The target was a DUF2808 domain-containing protein from Cyanobacteriota. Its site was a face of β-strands, mixing aromatic side chains with serines and threonines, bordered by loops and a helix.

Target sequence: MINPIWRHYLLVMPIVITLVGNPTELSARPASVFIPHLERIQRNLPVGLAMRLPGQLRLGNALDIDETKLIVQVFPSETPPSLTVSLFTCDRNPYPCLVGSFSVVPTSTQSARRDLQRHQDLGDRITLTPYVQGYLLEGPLQNPSYSFSTVMWQQNEMIYTVSFPAIERQNILLMALSMAQEQPLYRRVN

Starting design, a helical minibinder of 66 residues: DFEEFAKEFLDEEELRIFRKAFSKFYKALKKKGKLTKKEVDEFMTLFFLFKQMGPDMFEKFMKGIQ

Modelled complex:
């Protein structure tokens, strides 16, 4: 009793399984500053949120910041669900040590929707992807005036922000573009 | 006017917590009549963090740096 047709089918199946198992880490590729902290970020990410981080940290010479010495702090909340990732030059005092922040909150959050509306009404519209608009609100142009600028946008069921000193305007825009175009991070518990 | 500015962004519970958290700046404003540019920048930085973190995380963060 010989089944040569079955032997050919069995040989093909192992090759297919092997190829599927190896090639893909098309997941998010956050900037190097975040890499040591990804486990902490993903562990603290509230259930159902998709965090976005830029693929490169875009800080210009105007801030004179050593990116290798930045302190990454992670601030989760459940009321409302949110995650904020902030960069500091020191751990003692938010002013002047705060460099910038990245955040996510669900679109169901009333305060975030009000903030987004303010950005839409007063800010500059920027195309982040073919399907996603961002809104830059420049703090120095506001009353009261302040030194931070923020790009805010809705993408899917999330509202995202990126906020840095207003002098970094071009780099804020590039980071928002990167955040919107990169794959998000999801909660992981190990 | 910082109070009117804050009311555009905060619900009643957030505004109550905000007033308590920023009482130092409100007292300074009442005493001096206005804040300096650096005081306004500090205030707006902390307000921004309050909005980003939420009240609970902001209180813990502020206590941890004291």
């Amino acid at each position: 009793m010989i089944n040569p047709i079955w032997r050919h089918y069995l040989l093909v199946m192992p090759i297919v399984i092997t190829l599927v198992g190896n090639p893909t880490e098309l997941s998010a590729r956050p900037a190097s500053v975040f890499i040591p902290h990804l486990e902490r970020i993903q562990r603290n990410l509230p259930v159902g949120l998709a965090m976005r981080l830029p693929g490169q940290l875009r800080l210009g010479n105007a801030l004179d910041i050593d990116e290798t010495k930045l302190i990454v702090q992670v601030f989760p909340s459940e009321t409302p669900p949110s995650l904020t990732v902030s960069l500091f030059t020191c751990d003692r005092n938010p002013y002047p040590c705060l460099v910038g922040s990245f955040s996510v909150v669900p679109t169901s959050t009333q305060s975030a929707r009000r903030d987004l509306q303010r950005h839409q009404d007063l800010g500059d519209r920027i195309t982040l992807t073919p399907y996603v608009q961002g809104y830059l609100l420049e703090g120095p142009l506001q009353n009261p005036s302040y030194s931070f600028s923020t790009v805010m946008w809705q993408q899917n069921e999330m509202i995202y922000t990126v906020s840095f000193p207003a002098i970094e305007r071009q780099n804020i825009l590039l980071m928002a573009l990167s955040m919107a175009q990169e794959q998000p991070l999801y909660r992981r518990v190990n | 006017d910082f109070e009117e500015f804050a009311k555009e962004f905060l619900d009643e519970e957030e505004l109550r917590i905000f007033r308590k958290a920023f009482s130092k700046f409100y007292k300074a404003l009442k005493k001096k009549g206005k804040l300096t540019k650096k005081e306004v920048d500090e205030f707006m930085t902390l307000f921004f963090l309050f909005k980003q973190m939420g009240p609970d995380m902001f209180e813990k963060f502020m206590k941890g740096i004291q």

All structures and effects on binding described here were computed, and none was measured in a laboratory.

At the start, binder helices 3 and 4 covered the target's Phe75, Phe88, Pro94, Tyr95 and Leu98, while helix 1 reached Arg118 and Pro144. Each variant was built on the current lead, the best design up to that point.

## Glutamine at 51

The first variant put glutamine in place of Lys51, a helix 3 residue that only grazed the target's Ser111 and Asp115. Following this swap, the complex was predicted to be about equally stable, and the starting design remained the lead. Gln51 just brushed Asp115, suggesting that the lysine's charge had contributed little.

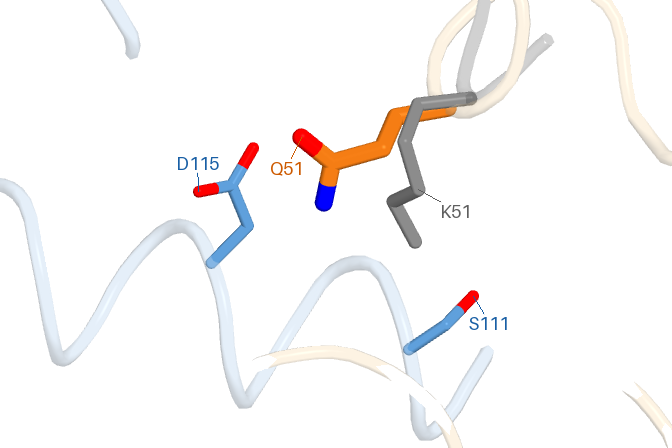
Glutamine (orange) in place of Lys51 (gray), with the target's Ser111 and Asp115 (blue). Throughout, dashed lines are the polar contacts of just the one model drawn; some don't hold up in repeat predictions, and the text doesn't count them.

## Arginine at 8

Arginine went in place of Glu8, which formed a salt bridge from helix 1 to the target's Arg118. Introducing it left predicted affinity essentially unchanged, so it was not kept. Arg8 lost the bridge and skimmed the target's Asn143 and Pro144. The bridge may have been worth little, as is common near solvent.

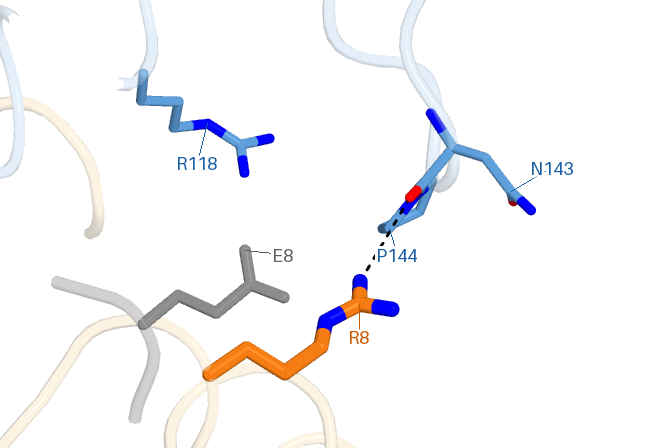
Arginine in place of Glu8, with the target's Arg118, Asn143 and Pro144.

## Glutamate at 51

Next came glutamate in place of Lys51, beside the target's Ser111 and Asp115. The computed verdict was neutral, and lysine stayed. Glu51 sat near the like charge of Asp115, and the binder's Glu8 lost its salt bridge, so charge pairing along this target helix seemed to matter little.

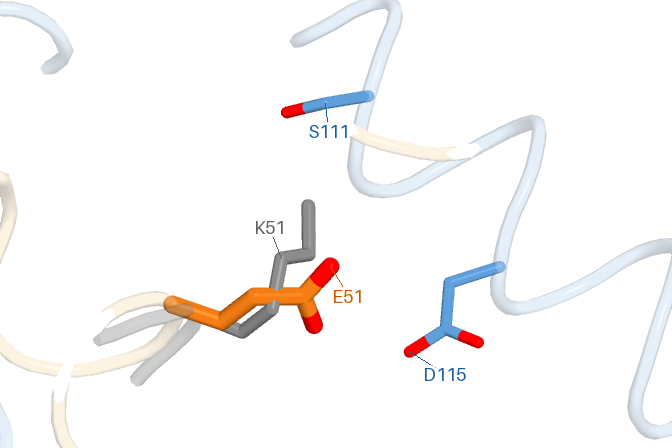
Glutamate in place of Lys51, with the target's Ser111 and Asp115.

## Glutamate at 48

This variant carried glutamate in place of Phe48, which made only faint contact from helix 3 with the target's Thr150. After the swap, the modelled complex was more stable, and the variant became the current lead. Glu48 hydrogen-bonded to the target's Thr150 and Ser163, probably giving their hydroxyls a partner that a phenyl ring could not provide.

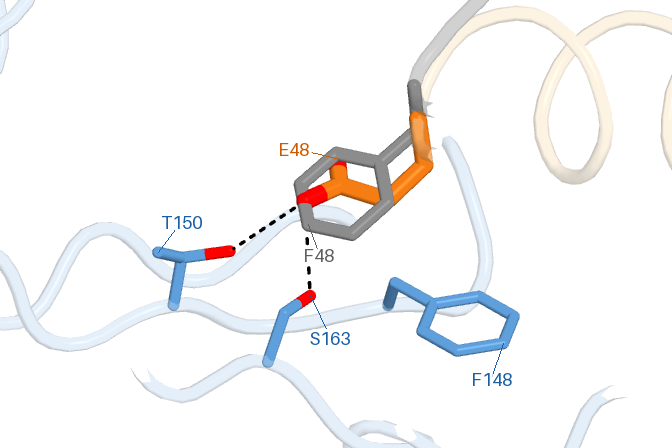
Glutamate in place of Phe48, with the target's Phe148, Thr150 and Ser163.

## Glutamine at 48

Glutamine was then tried in place of Glu48, the partner of the target's Thr150 and Ser163. It left expected affinity about the same, and glutamate stayed. Gln48 made both hydrogen bonds, suggesting that these mattered more than the negative charge.

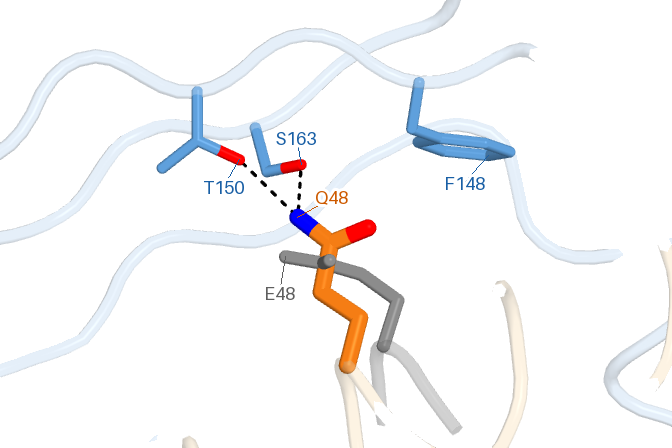
Glutamine in place of Glu48, with the target's Phe148, Thr150 and Ser163.

## Aspartate at 7, isoleucine at 61

Two swaps came together: aspartate in place of Lys7, which grazed the target's Arg114 from helix 1, and isoleucine in place of Phe61, which rested on Phe75, Phe88 and Pro94 from helix 4. The predicted verdict was a loss, and both were dropped. Asp7 had no lasting contact, Ile61 no longer reached Phe88, and some helix 3 packing disappeared. Isoleucine may have underfilled the aromatic patch, though neither swap was tested alone.

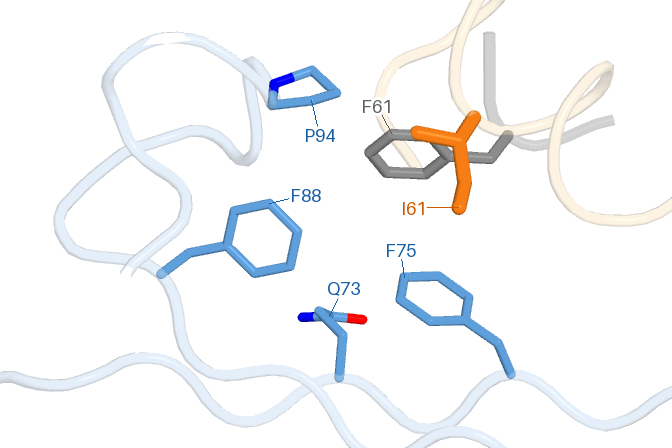
Isoleucine in place of Phe61, with the target's Phe75, Phe88 and Pro94.

## Histidine at 48

Histidine went in place of Glu48, which bonded to the target's Thr150 and Ser163. The resulting complex was computed to be about as stable, so the lead was unchanged. His48 lay against Ser163 and hydrogen-bonded to it. All three polar residues tried here shared that bond, which may explain their similar showing.

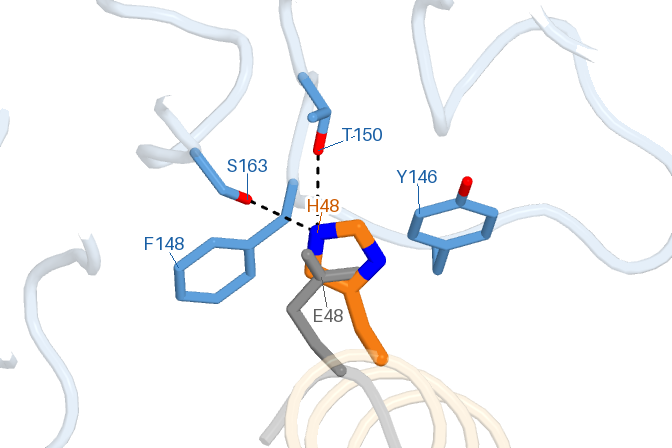
Histidine in place of Glu48, with the target's Tyr146, Phe148, Thr150 and Ser163.

## Lysine at 11, threonine at 41

This variant had lysine in place of Asp11, a loop residue brushing the target's Arg114, and threonine in place of Asp41, which leaned on the target's Tyr95 from helix 3. Introducing the pair decreased predicted affinity, and neither was kept. Lys11 made no steady contact, while Thr41 still met Tyr95. The contacts did not explain the decline or single out either swap.

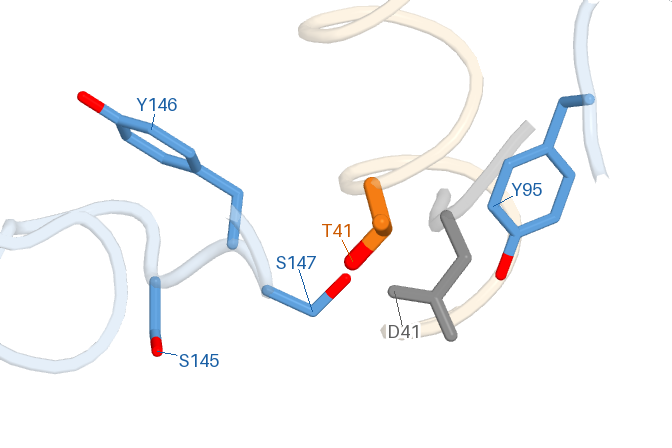
Threonine in place of Asp41, with the target's Tyr95, Ser145, Tyr146 and Ser147.

## Serine at 52

Serine went in place of Gln52 on helix 3, which had a backbone hydrogen bond with the target's Thr84 and further bonds to Ser103 and Thr161. The modelled verdict was neutral, and glutamine stayed. Ser52 kept the backbone bond and nestled against Thr84. The other two bonds were apparently dispensable, or offset by this packing.

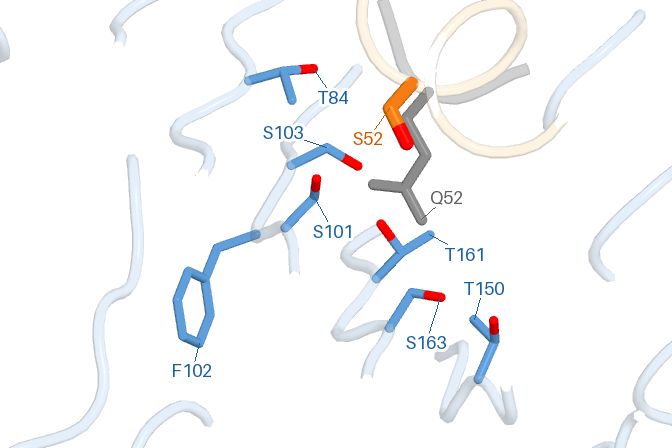
Serine in place of Gln52, with the target's Thr84, Ser101, Ser103 and Thr161.

## Tyrosine at 61

Tyrosine was tried in place of Phe61, whose ring met the target's Phe75, Phe88 and Pro94. Following this swap, the complex was predicted to be more stable, making the variant the current lead. Tyr61 still lay against Phe75 and Pro94 and added a hydrogen bond to the backbone of the target's Arg92. The likely benefit was a polar anchor on a ring that still suited the hydrophobic patch.

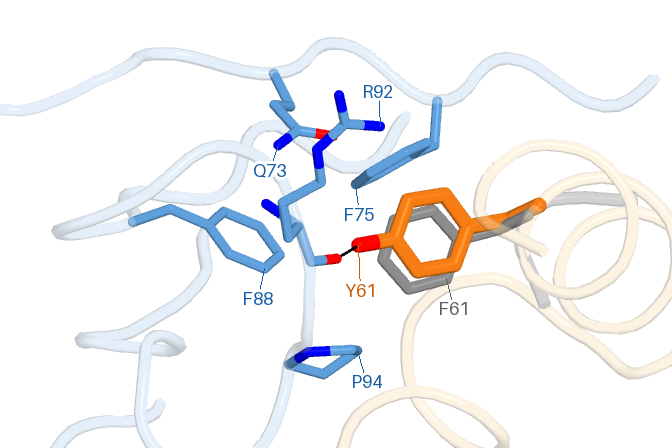
Tyrosine in place of Phe61, with the target's Phe75, Phe88, Arg92 and Pro94.

## Glutamine at 8

Glutamine went in place of Glu8, the salt-bridge partner of the target's Arg118. It left computed affinity about level and was not carried forward. Gln8 hydrogen-bonded to Arg118, again suggesting that a negative charge was optional here.

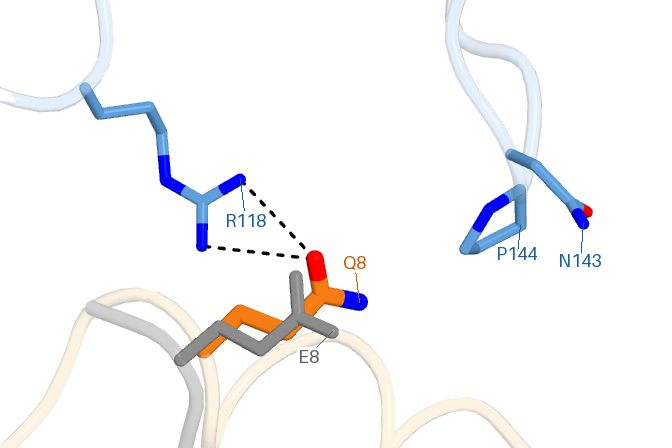
Glutamine in place of Glu8, with the target's Arg118, Asn143 and Pro144.

## Alanine at 5

This variant put alanine in place of Phe5, which pressed on the target's Pro144 and Tyr146 from helix 1. The computed verdict was a loss, so phenylalanine stayed. Ala5 scarcely reached Pro144. Its methyl group was probably too small to cover the two rings, even with the binder's Phe2 now touching Pro144.

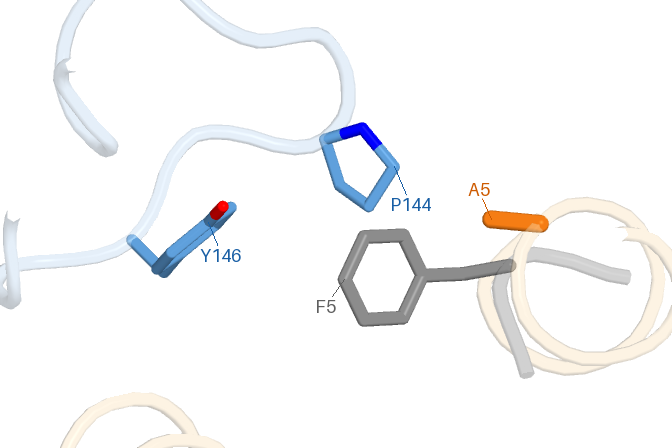
Alanine in place of Phe5, with the target's Pro144 and Tyr146.

## Glutamine at 44

Glutamine went in place of Met44, which lay against the target's Pro144 and Tyr146 from helix 3. With this swap, the modelled complex was more stable, and the variant became the current lead. Gln44 stayed against Tyr146 and hydrogen-bonded to the backbone of Ser145 and to both backbone and side chain of Ser147. The binder's Phe47 and Glu48 also gained contacts with Tyr146. An amide, which both donates and accepts hydrogen bonds, plausibly fitted this target loop better than methionine.

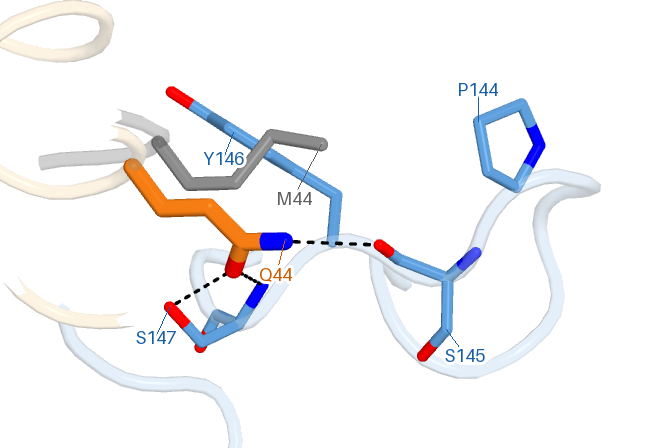
Glutamine in place of Met44, with the target's Pro144, Ser145, Tyr146 and Ser147.

## Glutamine at 65

Glutamine was tried in place of Ile65, which rested on the target's Arg92 and Pro94 at the end of helix 4. Introducing it left predicted affinity much the same, and isoleucine stayed. Gln65 only skimmed the target loop from Asp91 to Pro94, so packing this near the binder's terminus probably counted for little.

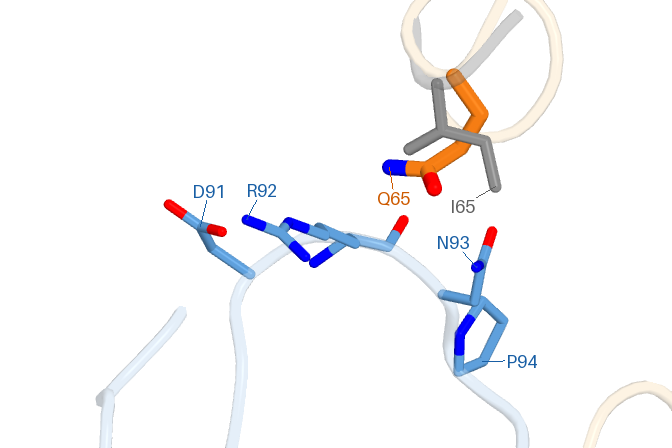
Glutamine in place of Ile65, with the target's Asp91, Arg92, Asn93 and Pro94.

## Isoleucine at 53, serine at 64

This variant combined isoleucine in place of Met53, which met the target's Phe75 from helix 3, with serine in place of Gly64, a helix 4 residue without steady target contact. The predicted verdict was a gain, and both swaps were kept. Ile53 touched Phe75 and Thr84, while Ser64 stayed clear of the target. The binder's Leu49 and Met62 gained packing on Phe75 and Pro94 respectively, although some polar contacts elsewhere were lost. Isoleucine may have fitted more snugly, and serine may have steadied the helix, but their contributions could not be separated.

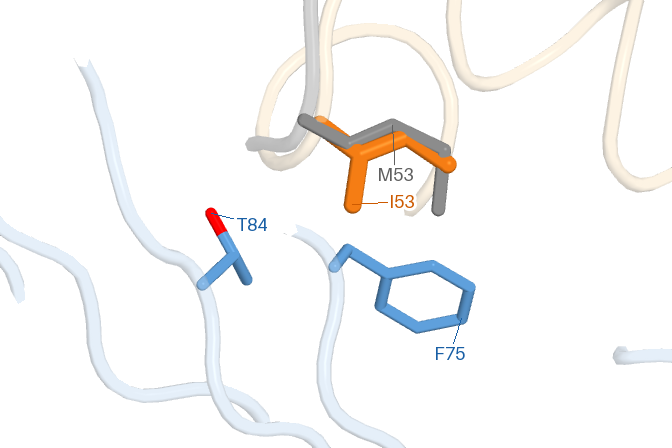
Isoleucine in place of Met53, with the target's Phe75 and Thr84.

## What the predictions favored

The best design carried Gln44, Glu48, Ile53, Tyr61 and Ser64. It ranked far above the start in the predictions, with a confidently modelled interface.

Its sequence: DFEEFAKEFLDEEELRIFRKAFSKFYKALKKKGKLTKKEVDEFQTLFELFKQIGPDMFEKYMKSIQ

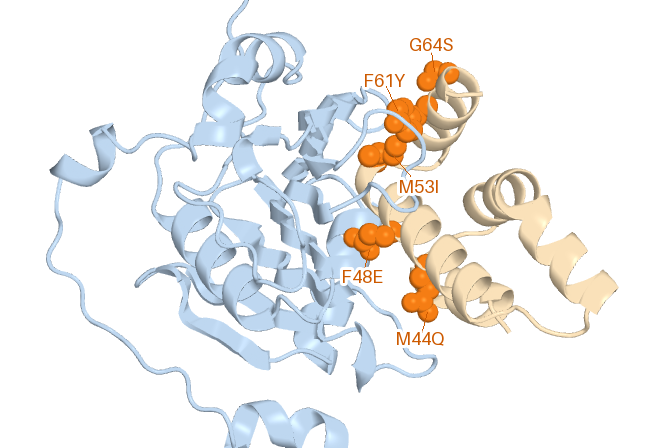
The whole final complex, with the target pale blue, the binder pale orange and the side chains that differ from the start as orange spheres.

The predictions favored a binder whose helices 3 and 4 covered the target's Phe75, Phe88, Pro94 and Leu98 with hydrophobic side chains such as Leu46, Leu49, Ile53 and Met57, while Phe5 laid a large ring on Pro144 and Tyr146. Alongside that packing, they favored hydrogen-bonding groups at three binder positions: an amide at 44 for the target's Ser145 and Ser147, a polar residue at 48, charged or not, for Ser163, and tyrosine at 61 for the Arg92 backbone.

Binder positions 8, 51, 52 and 65 tolerated the swaps tried. The predictions argued against shrinking Phe5 to alanine, leaving phenylalanine at 48, and introducing either Asp7 with Ile61 or Lys11 with Thr41.